Substitutions in a nanobody against an LPS-assembly lipoprotein

The target is the LPS-assembly lipoprotein of Litoreibacter: MSSFNRRFLLLALPALTACGFEPVYGTGGSAEGLRGQIIVDAPTTKNSFDLVARLEERLGRPQAPIYGMNVALTVEEKGLAISGSNDITRYNLLGTAVYVLRDLATDQQVYKGTVNTFTAYSASVQPVSTLAAERDAQLRLMTALADKITSDLLINSGEF

The starting binder is a nanobody, numbered sequentially along its chain: QVQLVESGGALVQPGGSLRLSCAASGFDFDTIAERWYRQAPGKEREWVATILVGVGRIAYEDSVKGRFTISRDDARNTVYLQMNSLKPEDTAVYYCAKLDIDSKTLHAFSSWGQGTQVTVSS

All structures and binding effects described here come from computation, not measurement.

The first step makes T50V in CDR2 of the starting design, which serves as the template. Thr50 rests against target Ala105 and hydrogen-bonds to its backbone. The variant is predicted to bind far worse and is dropped. No reliable pose emerges. Valine resembles threonine in size but has no hydroxyl, so the hydrogen bond probably matters.

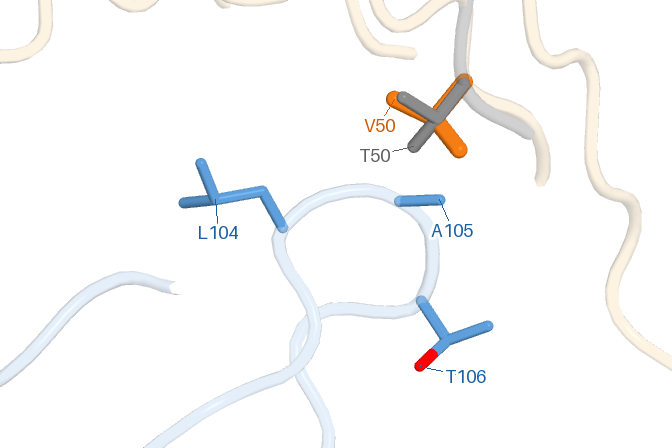
T50V on the template's pose, with the old side chain gray, the new one orange, and target Leu104, Ala105 and Thr106 blue. Here and below, any dashes link polar atoms that lie close in one sampled model; the text goes by what most predictions agree on, which may be fewer bonds.

Next comes R35K+L106P. In CDR1, Arg35 forms a salt bridge with target Asp107 and a hydrogen bond to the backbone of target Leu104; in CDR3, Leu106 lies against target Arg61. Predicted binding improves, and this variant becomes the template. Lys35 keeps both polar interactions, while Pro106 meets target Glu56. Proline may stiffen the loop usefully, but this step cannot divide the credit.

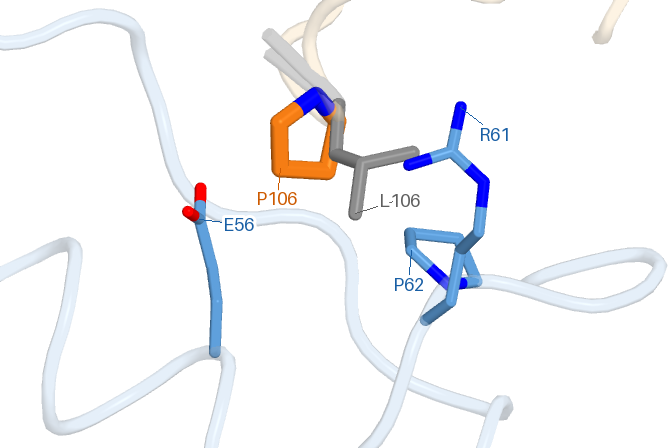
L106P with target Glu56, Arg61 and Pro62.

K35E+S103R replaces Lys35, the partner of target Leu104 and Asp107, and Ser103 of CDR3, whose backbone hydrogen-bonds to target Arg61. The computed interface is far poorer than the template's, and the pair is rejected. The variant cannot be placed with confidence. Repulsion between Glu35 and target Asp107 is a plausible cause, though the new arginine may contribute.

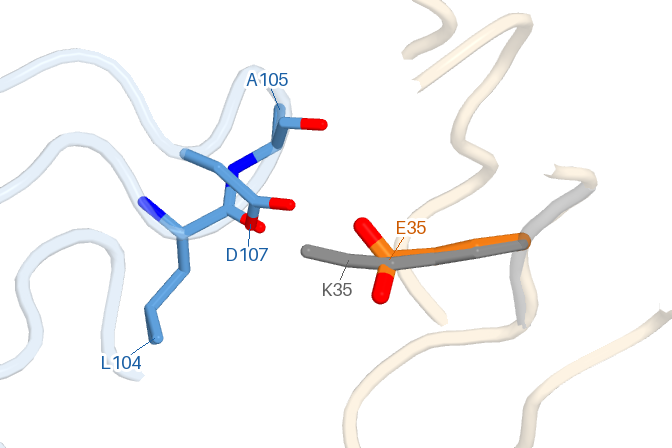
K35E on the template's pose, with target Leu104, Ala105 and Asp107.

D102Y changes a CDR3 aspartate that only grazes target Arg61. The result is a predicted loss, so Asp102 stays. The tyrosine finds no lasting partner. Binder Lys104 gains a backbone hydrogen bond with target Ala42, but Ile101, Pro106 and His107 of the same loop each lose some packing, suggesting that the ring rearranges CDR3.

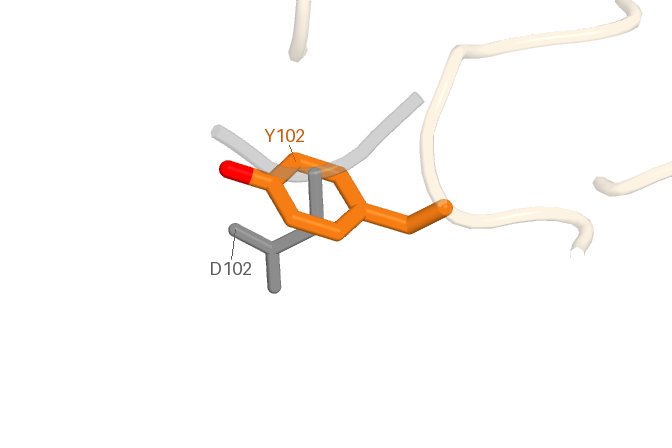
D102Y, with no target residue near enough to be drawn.

A108G removes a CDR3 methyl group that touches target Ile39. Predicted affinity turns out higher, and Gly108 joins the template. Its backbone hydrogen-bonds to the backbones of target Val40 and Ala42, while those of binder Asp102 and Thr105 bond to target Arg61. Binder His107 loses its hydrogen bond to target Glu56. Glycine probably lets the loop settle close enough for the main chains to pair.

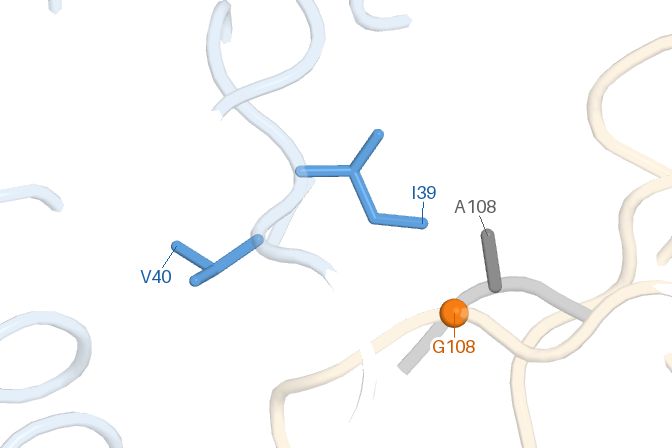
A108G with target Ile39 and Val40.

S103M+G108Y enlarges both Ser103, now only brushing target Arg61, and the glycine paired with target Val40 and Ala42. The modelled interaction suffers, and neither substitution is kept. Tyr108 leans on target Ile39 without the backbone pairing, and Met103 remains peripheral. Bulk at position 108 is the likelier cause, although it is not tested alone here.

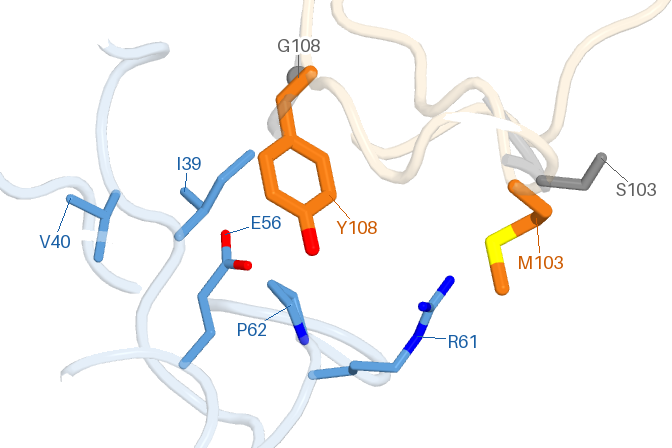
S103M+G108Y with target Ile39, Val40, Glu56, Arg61 and Pro62.

L52P alters the CDR2 leucine that covers target Leu104 and Ala105. This variant is expected to bind far worse, and the template stands. There is no dependable pose to inspect, but proline may both forfeit the leucine's packing and distort the CDR2 backbone.

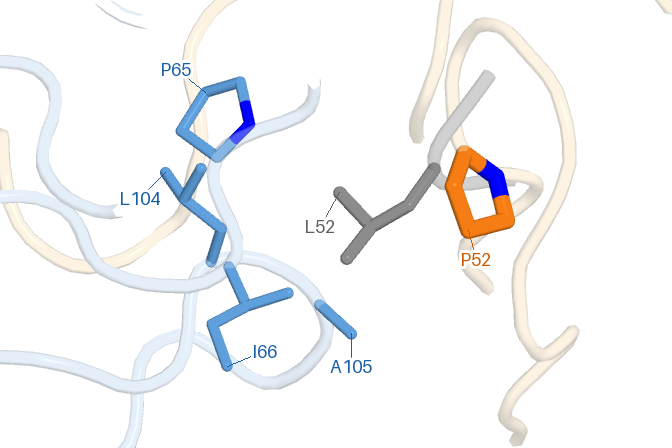
L52P on the template's pose, with target Pro65, Ile66, Leu104 and Ala105.

K35R restores the original arginine where Lys35 engages target Asp107 and the backbone of target Leu104. Predicted binding worsens sharply, so lysine remains. Arginine makes the same polar bonds, while binder Val55 parts from target Ile66 and binder Pro106 from target Val52. These changes hardly explain so large a loss; the longer side chain may subtly alter how the nanobody sits.

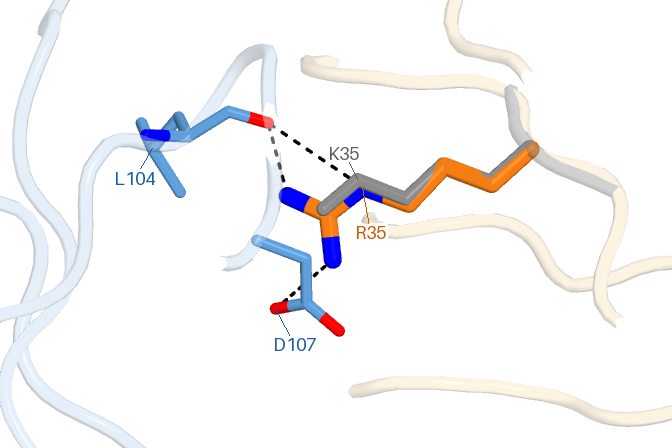
K35R with target Leu104 and Asp107.

L52V shortens the binder side chain lying over target Leu104 and Ala105. The interface is computed to be much weaker than the template's, and the substitution is discarded. The valine scarcely reaches target Ala105, and binder Val55 loses target Ile66. Hydrophobic character seems insufficient here without leucine's reach.

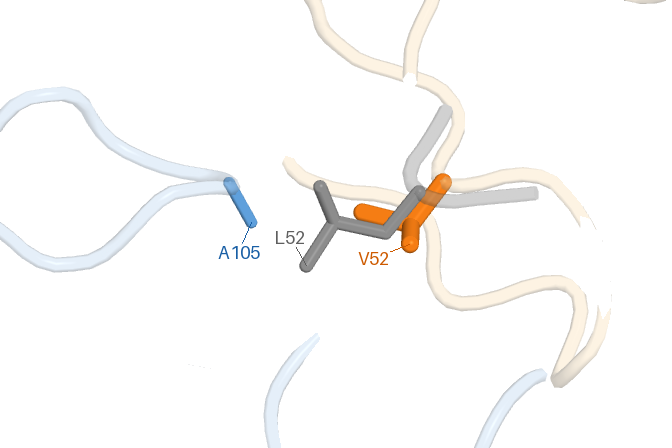
L52V with target Ala105.

L99R puts a charge on a CDR3 residue in light contact with target Ile39 and Leu104. The prediction is a large loss relative to the template, which keeps Leu99. Arg99 lands near target Arg102, the pose shifts, and binder Tyr37 loses its hydrogen bond to target Asp107. Repulsion between the arginines probably drives the shift.

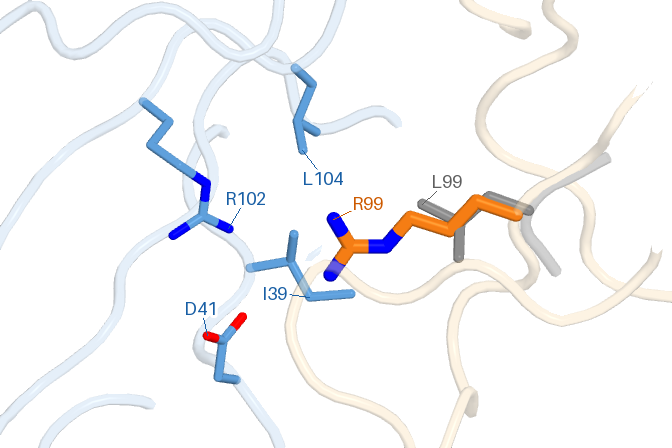
L99R with target Ile39, Asp41, Arg102 and Leu104.

L52Y places an aromatic ring where binder Leu52 meets target Leu104 and Ala105. Modelled affinity comes out much lower, and leucine is retained. Tyr52 preserves that packing and adds a hydrogen bond to the backbone of target Ala105, but binder Arg57 loses its salt bridge with target Asp103. The ring appears to gain its own contact at a neighbour's expense.

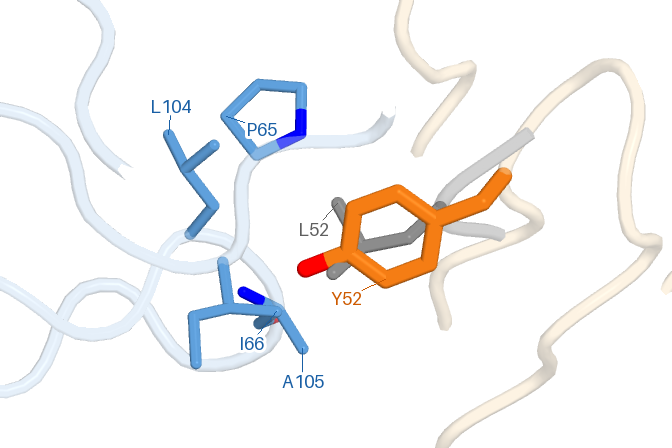
L52Y with target Pro65, Ile66, Leu104 and Ala105.

R57L+L99F replaces Arg57 of CDR2, which pairs with target Asp103 and lies along target Ala105, and Leu99, which skims target Ile39 and Leu104. The predicted interaction suffers badly, leaving the template unchanged. No convincing pose is found. Leucine cannot form the salt bridge and phenylalanine may crowd its site, but the two effects cannot be separated.

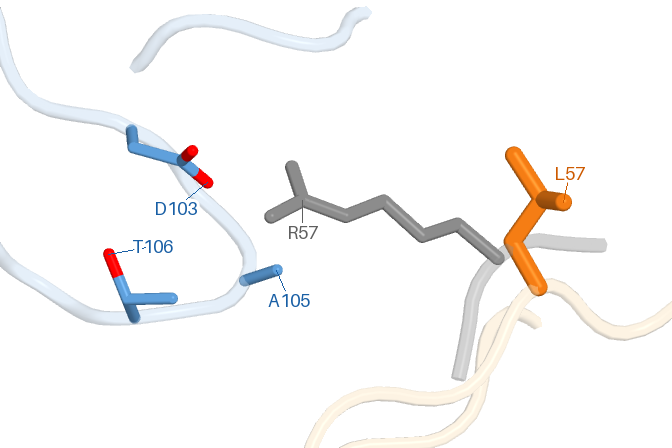
R57L on the template's pose, with target Asp103, Ala105 and Thr106.

L52H+D102K changes the leucine on target Leu104 and Ala105 together with the aspartate whose backbone bonds to target Arg61. The variant is predicted to bind much less well and is set aside. Its placement is uncertain. Histidine may be too polar for the leucine's site, and lysine may be repelled by target Arg61; either could be responsible.

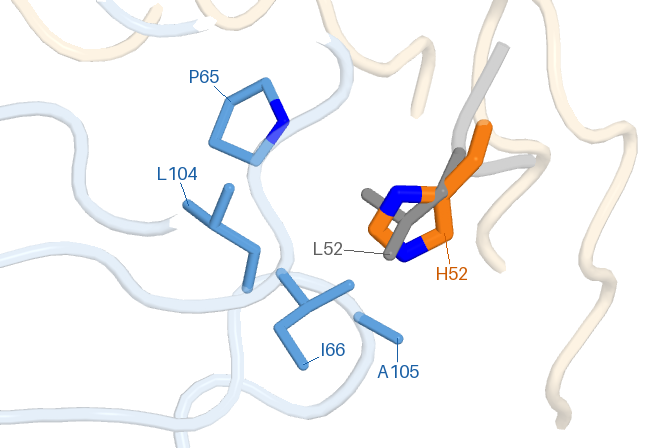
L52H on the template's pose, with target Pro65, Ile66, Leu104 and Ala105.

G108S adds a small side chain to the glycine that bonds to target Val40 and Ala42. Computed binding worsens, so glycine stays. Ser108 keeps the backbone pairing and touches target Ile39, yet binder Asp102 loses its bond to target Arg61 and binder Pro106 leaves target Val52. Even a small side chain here seems to disturb the rest of the loop.

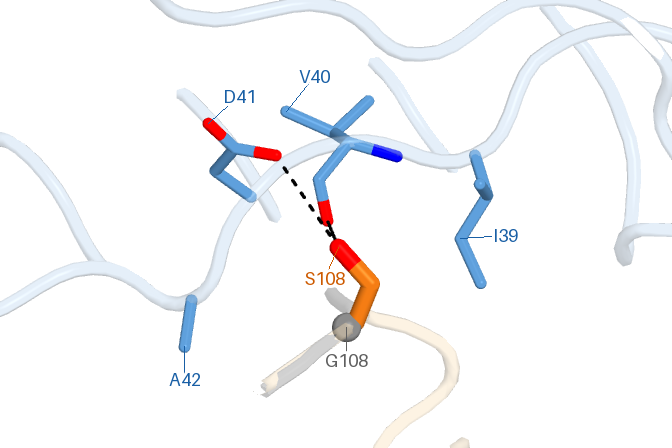
G108S with target Ile39, Val40, Asp41 and Ala42.

R57Y+S103Y substitutes Arg57, in contact with target Asp103 and Ala105, and Ser103, at the fringe of target Arg61. The modelled interface falls short of the template's, and the pair is not adopted. Tyr57 still rests on target Ala105 but makes no salt bridge, while Tyr103 hardly engages the target. The missing charge pair is a likely explanation, though not an isolated one.

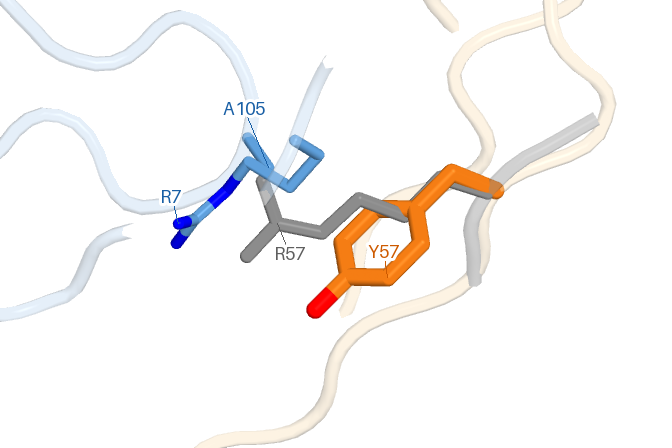
R57Y with target Arg7 and Ala105.

H107G removes a CDR3 ring that sits against target Ala42 and Pro43. The result is a predicted gain, and the variant becomes the template. The Gly107 backbone hydrogen-bonds to target Glu56. Binder Pro106 trades target Glu56 for Pro43, and binder Ile32 and Leu99 close on target Ile39, although some packing on target Pro62 and Ile66 is lost. A smaller, more flexible residue probably helps its neighbours fit.

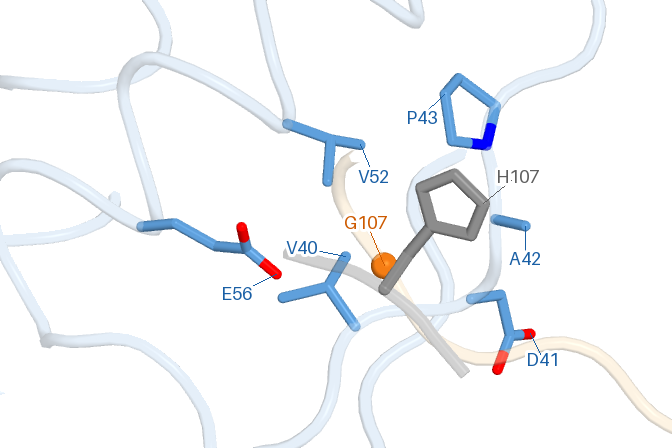
H107G with target Ala42, Pro43, Val52 and Glu56 among the residues drawn.

P106Y+G107R replaces the proline nestled among target Pro43, Phe49, Val52 and Ala53, and the glycine bonded to target Glu56. Predicted affinity turns out far lower, and the template is kept. Tyr106 lies on target Arg61 instead and hydrogen-bonds to it, while Arg107 touches target Pro43 and lacks the glycine's bond. Together the larger residues seem to lift the loop off the hydrophobic patch.

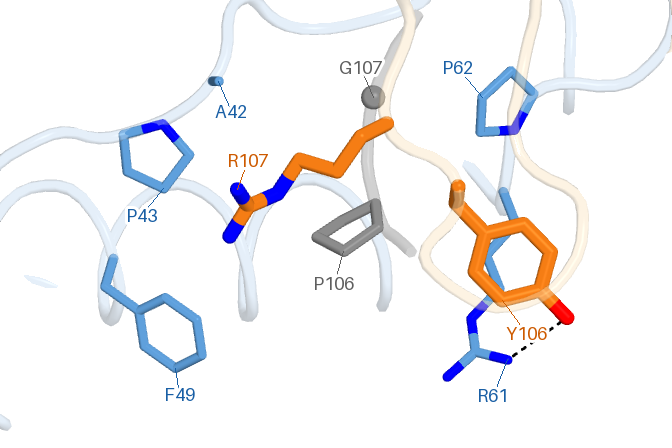
P106Y+G107R with target Ala42, Pro43, Phe49, Arg61 and Pro62.

The best design overall carries R35K+L106P+H107G+A108G. It is predicted to bind far better than the starting nanobody, with a confidently modelled interface. Its sequence is: QVQLVESGGALVQPGGSLRLSCAASGFDFDTIAEKWYRQAPGKEREWVATILVGVGRIAYEDSVKGRFTISRDDARNTVYLQMNSLKPEDTAVYYCAKLDIDSKTPGGFSSWGQGTQVTVSS

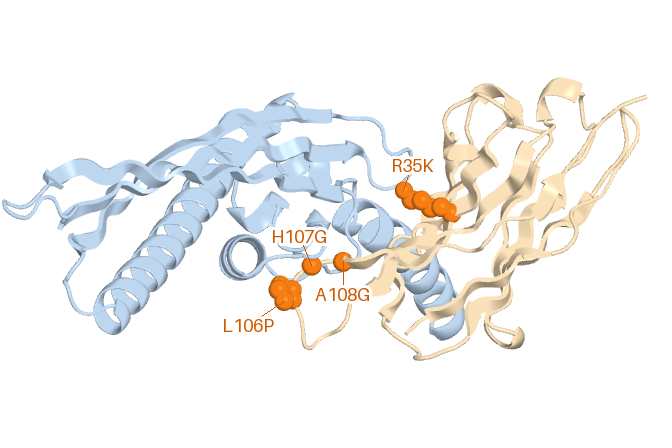
The whole final complex, with the target pale blue, the binder pale orange and the side chains that differ from the start as orange spheres.

The predictions favor a binder that holds two regions of this target in different ways. The target loop from Asp103 to Asp107 calls for closely matched side chains. On the binder, Lys35 and Arg57 pair with its two aspartates, Thr50 offers a hydroxyl to its backbone, and Leu52 covers its nonpolar residues. Framework Tyr37 and Trp47 add hydrogen bonds and packing, though neither is varied. Even conservative changes are disfavored here, including arginine at binder position 35 and valine at 50 or 52.

In the second region the predictions favor a compact CDR3. Binder Pro106 occupies the patch formed by target Pro43, Phe49, Val52 and Ala53, and glycines at 107 and 108 let the main chain bond to target Glu56, Val40 and Ala42. The backbones of binder Asp102 and Thr105 hold target Arg61, while the aliphatic Ile32, Leu99 and Ile101 of the binder gather around target Ile39. The computed results argue against bulky residues at binder positions 106 to 108, tyrosine at 102, and a positive charge at 99 facing target Arg102. They also caution against valuing a new contact before checking what the rest of the interface gives up for it.